The target was a bacterial DUF4357 domain-containing protein: MEEFLENIKLLVNALGFKIFEELRKDQTIEEQIKSTFYINAARGANAKGQMTNEGFVVLRNSEIASSPTNSFPQNLINLRQSLIDDDIISLINDKLIFKEDHLFFSPSAAAAVVMGRSANGLIEWKLNDGTILKSVESDN

The starting design was a 77-residue helical minibinder: SREELKRAFLRAILYVIETSRDREAREAALRAVEFLRRGRVRKSIVAETKYHLSEYAEDNGDEELLRLVDEAWRAAQ

A model of the two together, with the target as the first chain:
């Protein structure tokens, strides 16, 4: 383990957070029945994702909007381009497609990339029956 | 994997920023992000971290955090 990573761990622990310990010990994810959420939206957005304790996973073969909207924030432009540059998203058959499952820090970041605009992932990600992600997280 | 571990540490650091209003704690967390960026973190992880922090700051009207994020990213160039 590098000295740099130890310093980061010490700083976070000094602030009273236990998240490093939870990330190392969380084995309940394997026991959960994972619900799949969907976005089907304009400009070819057709994606599947799953909420996890570590963030929101967009599943391989999910399609993102072919073009961003006119008001696409610069940080989101940069994020979208970096995913293409890292070959996580590729142009296949004239569609921009996730080549592999990709873990986002949040469902809103995932929704924004998929839809090509600022988005609230708690509302935009939906089960097959239309139930929004916010409702599912509230129950648990 | 080593990349998964770096992402997990980034998530923990972001959690500190989201749950603490203490300026000193937030500045320490942002310095830790800068150290991870220098340690060969993939471009997409760096871009997502900035996007997440900026969106969080905007959603909460946290102008001080937004300025600190911009400063940290500019200083790293």
């Amino acid at each position: 383990m590098e000295e740099f990573l130890e310093n980061i761990k010490l700083l976070v622990n000094a602030l009273g957070f236990k998240i490093f310990e939870e990330l190392r010990k969380d084995q309940t994810i394997e026991e959960q029945i994972k619900s799949t959420f969907y976005i089907n939206a304009a400009r070819g957005a057709n994606a599947k994702g799953q909420m996890t304790n570590e963030g929101f996973v967009v599943l391989r073969n999910s399609e993102i909007a072919s073009s961003p909207t006119n008001s696409f924030p610069q940080n989101l432009i940069n994020l979208r381009q970096s995913l293409i540059d890292d070959d996580i998203i590729s142009l296949i058959n004239d569609k921009l497609i996730f080549k592999e499952d990709h873990l986002f820090f949040s469902p809103s970041a995932a929704a924004a990339v998929v839809m090509g605009r600022s988005a609230n992932g708690l509302i935009e990600w939906k089960l097959n029956d239309g139930t929004i992600l916010k409702s599912v997280e509230s129950d648990n | 994997s080593r990349e998964e571990l770096k992402r997990a540490f980034l998530r923990a650091i972001l959690y500190v920023i989201e749950t603490s209003r203490d300026r000193e704690a937030r500045e320490a967390a942002l310095r830790a992000v800068e150290f991870l960026r220098r340690g060969r973190v993939r471009k997409s992880i760096v871009a997502e971290t900035k996007y997440h922090l900026s969106e969080y700051a905007e959603d909460n009207g946290d102008e001080e955090l937004l300025r600190l994020v911009d400063e940290a990213w500019r200083a790293a160039q």

The target site combined helical residues (N75, L76, N78, L79, S82, L83, D85, D86 and A109), a strand (H102, L103 and F104) and loop residues (E54, I88, F105 and S106). It offered leucine and phenylalanine surfaces alongside polar and acidic groups. All structures and binding effects described here were computed, not measured.

## Design 1: R7V, T19I, E48F

The starting design, which had no reliable placement on the target and thus no assignable contacts, was the first reference, the design to be mutated and compared against. R7V and T19I in helix 1 and E48F in helix 3 made it more hydrophobic. With these mutations in place, the binder was predicted to underperform the reference. Its placement stayed uncertain, leaving no contacts to explain the decline.

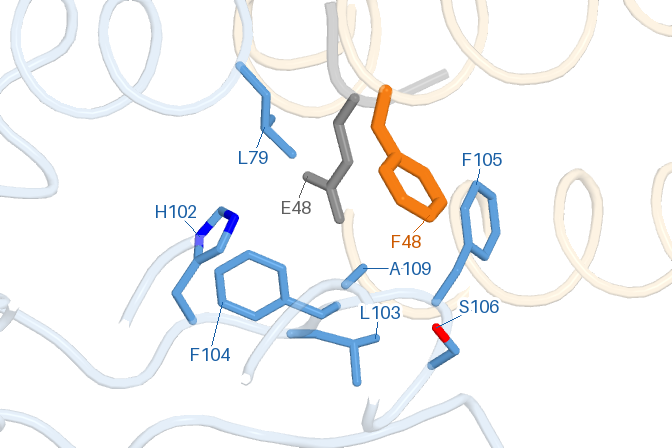
E48F is shown near target L79, F104 and F105, with the old side chain gray, the new one orange and target residues blue. Here and below, any dashes link polar atoms that lie close in one sampled model; some don't hold up in repeat predictions, and the text doesn't count them.

## Design 2: R7K, E48K

R7K kept a positive charge in helix 1, while E48K reversed a charge in helix 3. Neither original residue had an assignable partner. The takeaway for this pair was that predicted binding deteriorated. No dependable complex emerged to suggest why.

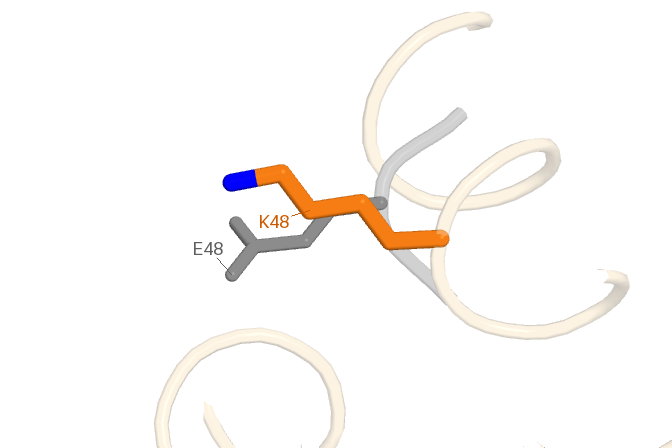
E48K is shown with the old binder laid onto the new pose and no target residue near enough to draw.

## Design 3: A8S, E48V, Y51L

A8S added a hydroxyl to helix 1 of the still unplaced reference, and E48V and Y51L put aliphatic side chains on helix 3. The computed change in binding was a decrease. Again the binder could not be located reliably, and the starting design remained the reference.

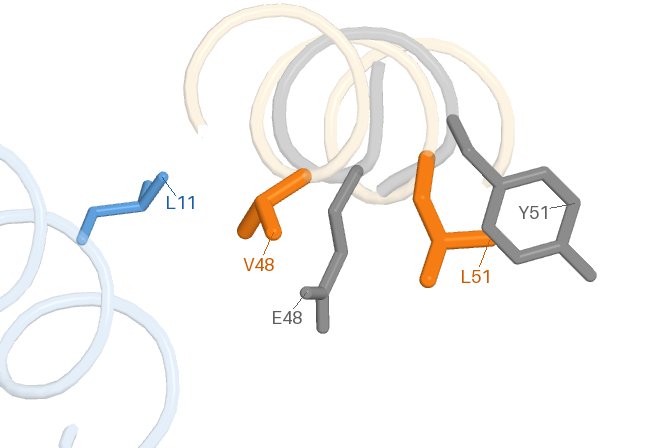
E48V and Y51L are shown with target L11, the old binder laid onto the new pose.

## Design 4: R7W, R11H, G39H

R7W and R11H exchanged helix 1 arginines for aromatic rings, and G39H gave a loop glycine a side chain. None of the old residues had defined contacts. With these mutations in place, the modelled binder appeared to outbind the reference by a wide margin, and it became the new reference.

The complex now had a credible arrangement. Binder H11 hydrogen-bonded to the backbone of target E54 and rested against E54 and F105. Binder W7 only grazed target L103, and H39 had no lasting contact. Histidine can combine ring packing with hydrogen bonding, making H11 a plausible contributor, but its effect was not isolated.

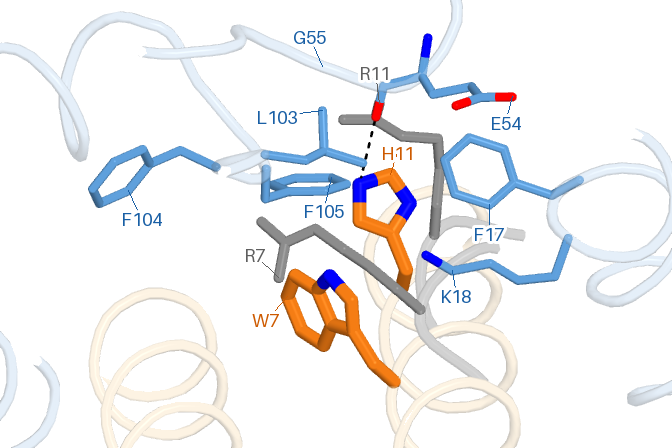
R11H and R7W are shown near target E54, L103, F104 and F105.

## Design 5: E18Q, R42K, Y51W

E18Q neutralized a helix 1 residue lying against target F105. R42K altered the loop residue salt-bridged to target D86, and Y51W enlarged a helix 3 ring touching target N75, L76 and A109. The takeaway was that predicted binding deteriorated sharply. The binder lost its defined placement. Tryptophan may have crowded the site, or lysine may have replaced arginine poorly, but the effects could not be separated.

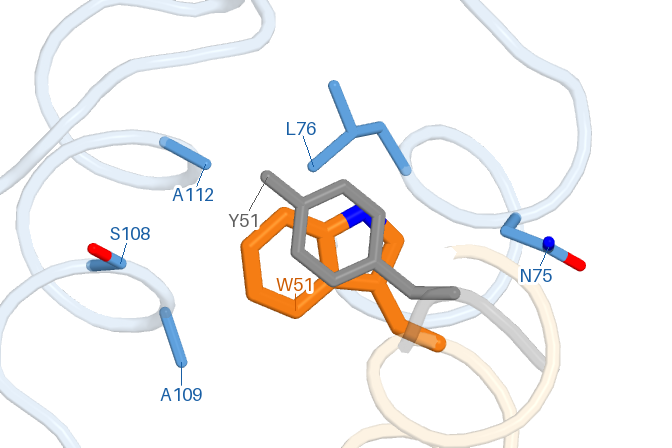
Y51W is shown near target N75, L76 and A109.

## Design 6: H11E, L14I

H11E and L14I changed helix 1 residues that both leaned on target F105, with H11 also engaging target E54. The predicted change in binding was a large decrease, and no trustworthy arrangement remained. A glutamate near target E54 may have been repelled, while isoleucine, which branches closer to the backbone than leucine, may have fitted F105 less well.

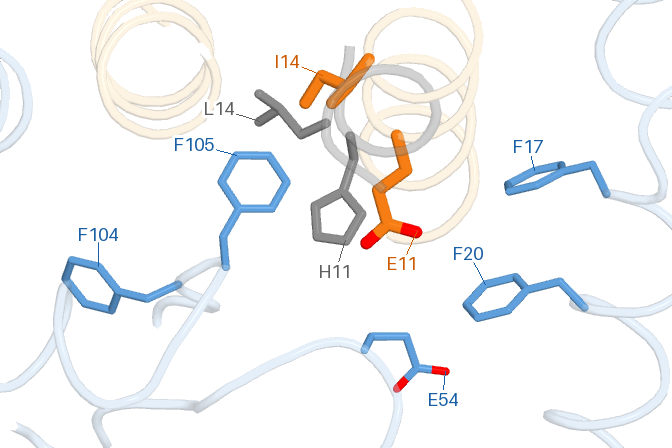
H11E and L14I are shown near target E54, F104 and F105.

## Design 7: L14K, E18D

L14K introduced a charge and E18D shortened a side chain, both at helix 1 positions touching target F105. With these mutations in place, the binder was predicted to fall far short of the reference.

Binder K14 still reached F105, but D18 had no steady partner. The binder shifted, bringing its W7, L10 and E48 against F105, while its S44 stopped packing against target D86. The added contact around the phenylalanine apparently did not compensate for placing a charge beside it and loosening the fit elsewhere.

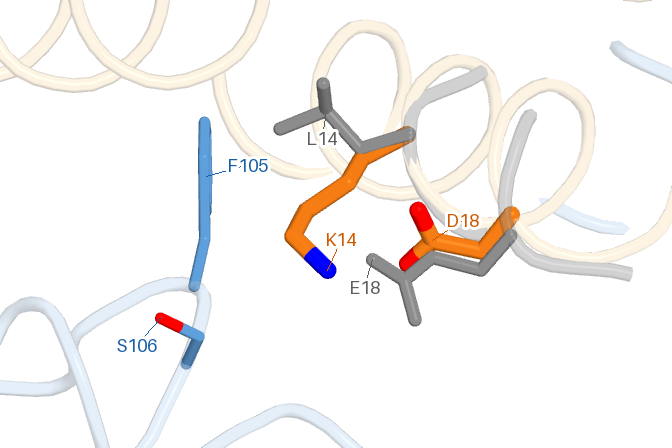
L14K and E18D are shown with target F105 and S106.

## Design 8: K50V, R74E

K50V removed a helix 3 lysine that hydrogen-bonded to target N75. R74E reversed a charge in helix 4, at a position without persistent target contact. The takeaway was that predicted binding improved, and both mutations were carried into the new reference.

The pose shifted, V50 merely brushed target N75, and E74 stayed out of contact. These contacts did not explain the gain. Repositioning or the lower positive charge may have helped, but neither mutation could be credited alone.

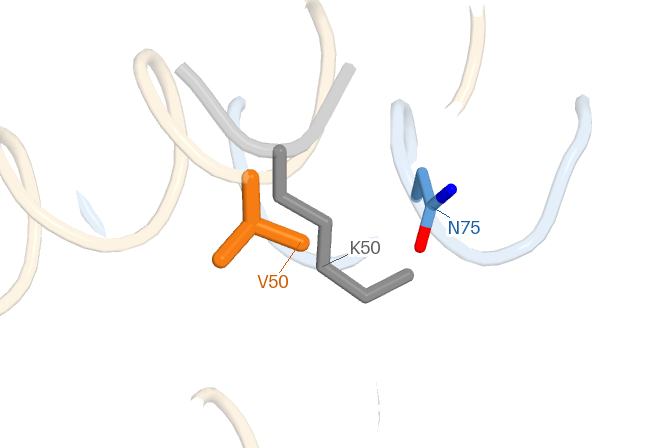
K50V is shown with target N75.

## Design 9: E4R, Y51V

E4R reversed a helix 1 charge with no regular target partner, and Y51V removed the helix 3 ring resting on target L76 and A109. The computed change in binding was essentially none, so design 8 remained the reference.

Binder V51 met target N75, L76 and L79. As the binder moved, its W7 gained packing with target E54 and F105, and its E48 with F105, while its S44 lost packing with target D86. Gains and losses may have balanced, suggesting that a smaller hydrophobic residue was tolerable at position 51 in this setting.

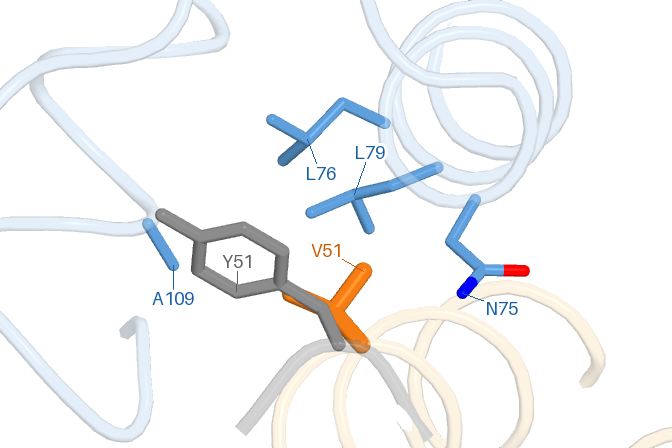
Y51V is shown with target N75, L76, L79 and A109.

## Design 10: R2L, R42S

R2L changed a helix 1 residue outside the interface. R42S shortened the loop arginine that packed against target D86, paired with its charge and hydrogen-bonded to its backbone. With these mutations in place, the modelled binder appeared to underperform the reference.

Binder S42 scarcely reached D86, although binder F9 and A12 gained contact with target L11. Serine lacks arginine's length and charge, so the lost D86 interactions were the likeliest cause.

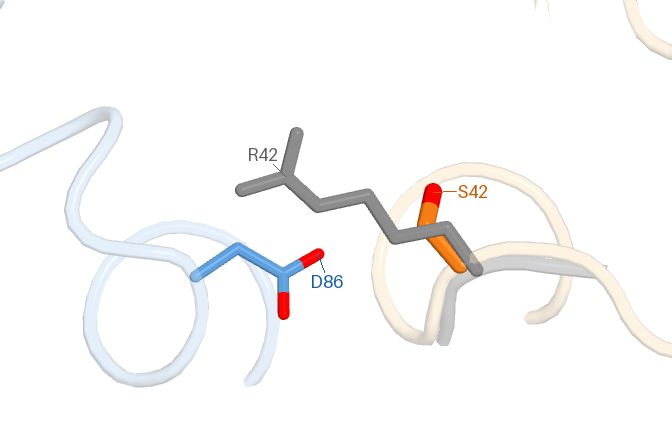
R42S is shown with target D86.

## Design 11: E27Q, I45T, Y51V

E27Q in helix 2 and I45T in helix 3 changed residues without stable target contacts, while Y51V again replaced the ring on target L76 and A109. The takeaway was that computed binding deteriorated greatly.

Binder V51 again met target N75, L76 and L79, but in the shifted pose binder H11 and L14 left target F105. Binder K6 reached F105 and the backbone of target L103, and W7 reached target E54. Because Y51V had been tolerated in design 9, its companions or the combination seemed responsible. I45T might have disturbed the binder's own packing.

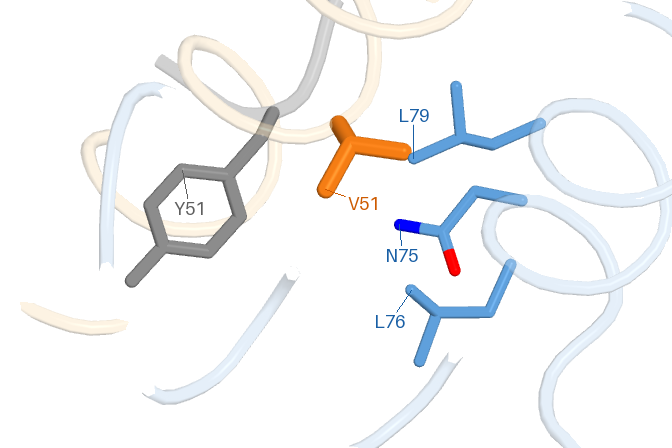
Y51V is shown with target N75, L76 and L79, the old binder laid onto the new pose.

## Design 12: T49V, Y51V, D70N

Y51V removed the same ring from target L76 and A109, this time with T49V in helix 3 and D70N in helix 4, neither at a steady contact. The predicted change in binding was a steep decrease. The binder could no longer be placed with confidence, so contacts offered no explanation. Indirect effects on its helices were one possibility.

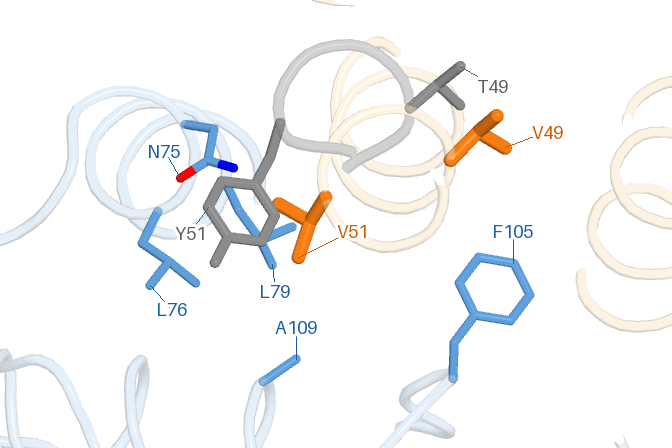
Y51V and T49V are shown near target N75, L76, L79 and F105.

## Design 13: A8S, E48F

A8S changed a noncontacting helix 1 residue. E48F replaced the helix 3 glutamate that lay against target L79 and F104 and hydrogen-bonded to the backbone of F105. With this pair in place, the binder was expected to bind far less well than the reference, and its position became uncertain. Despite the hydrophobic neighbours, phenylalanine may have been too bulky, and its side chain could not supply that hydrogen bond. A8S may also have contributed.

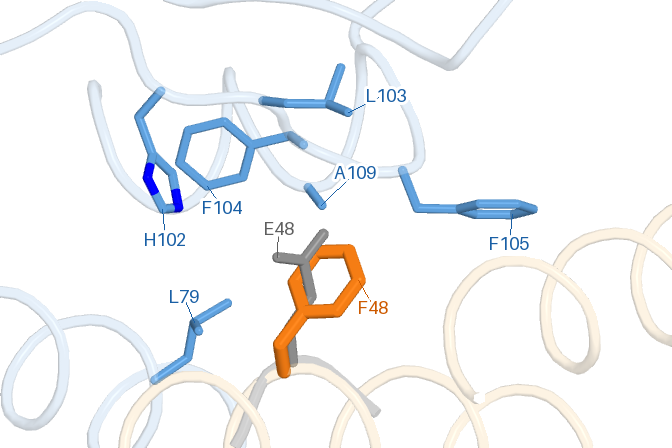
E48F is shown near target L79, L103, F104 and F105.

## Design 14: A8L, R42L

A8L enlarged the same helix 1 alanine, and R42L made the loop partner of target D86 hydrophobic. The takeaway was that modelled binding deteriorated severely, with no convincing complex left. Leucine cannot form a salt bridge, which may have mattered, although extra bulk at position 8 could also have strained the binder.

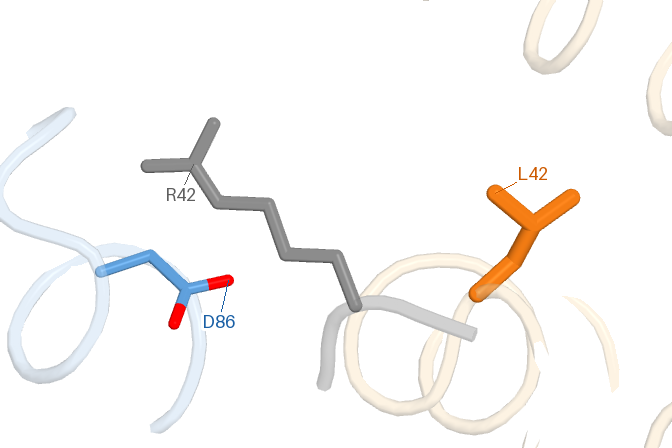
R42L is shown with target D86, the variant laid onto the earlier design's pose.

## Design 15: E34V, S44D, E48K

E34V changed a helix 2 residue outside the interface. In helix 3, S44D replaced a serine nestled against target S82, L83 and D86 and hydrogen-bonded to D86, while E48K reversed the charge beside target L79, F104 and F105. The computed change in binding was a large decrease, and the placement became unreliable. Aspartate may have repelled target D86, and lysine's side chain cannot accept a hydrogen bond as glutamate's can.

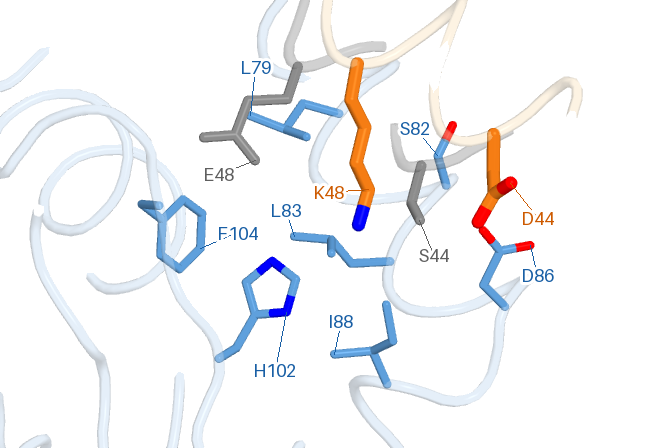
S44D and E48K are shown near target L79, S82, L83, D86 and F104, the variant laid onto the earlier design's pose.

## Design 16: W7M, R31N, R42K

W7M replaced the helix 1 ring that grazed target L103, R31N changed a noncontacting helix 2 residue, and R42K kept a positive charge in the loop facing target D86. With these mutations in place, the binder was predicted to trail the reference by a long way.

The pose shifted. Binder M7 lay against target L103 and F105, binder L10 and E48 gained packing with F105, and E48 hydrogen-bonded to the backbone of target S106. Binder K42 touched D86 without the salt bridge or backbone hydrogen bond, and S44 lost its packing there. This suggested that charge alone could not replace arginine's broad guanidinium group, though R42K was never tested alone.

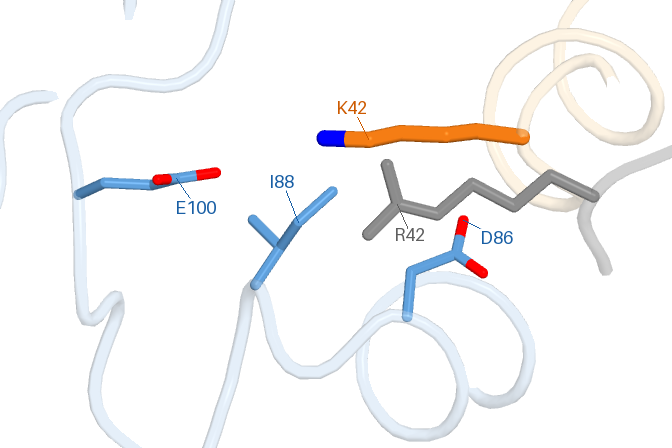
R42K is shown with target D86, I88 and E100.

## What the target wanted

Design 8 was the best overall, carrying R7W, R11H, G39H, K50V and R74E. It had a confidently modelled interface and far better predicted binding than the start.

Its sequence was: SREELKWAFLHAILYVIETSRDREAREAALRAVEFLRRHRVRKSIVAETVYHLSEYAEDNGDEELLRLVDEAWEAAQ

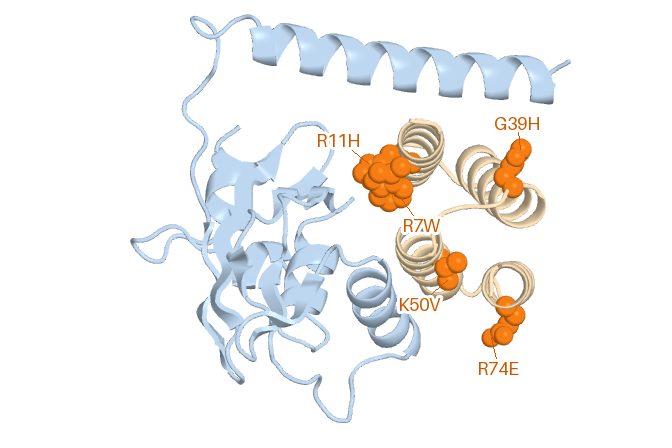
The final complex is shown with the target pale blue, the binder pale orange and side chains differing from the start as orange spheres.

The predictions favored a binder that engaged target F105 and D86 together. Binder H11, L14 and H52 packed against F105, with H11 also reaching target L103, which pointed to rings and hydrophobic side chains there. At D86, the favored partners were arginine at binder position 42 and a small, hydrogen-bonding serine at 44. Glutamate suited binder position 48, where it packed against target L79 and F104 while bonding to the F105 backbone.

Along the target helix, binder K43 met S82, A47 met L79 and W73 met N78, while binder S54 hydrogen-bonded to N75. None of these binder positions was varied. Binder Y51 covered target L76 and A109, and valine matched it in only one combination.

The predictions argued against acidic residues facing target E54 or D86, lysine at binder position 14, and replacing R42 or E48, although these lessons all came from combined mutations. Extra packing around F105 brought no predicted gain when the fit at D86 loosened.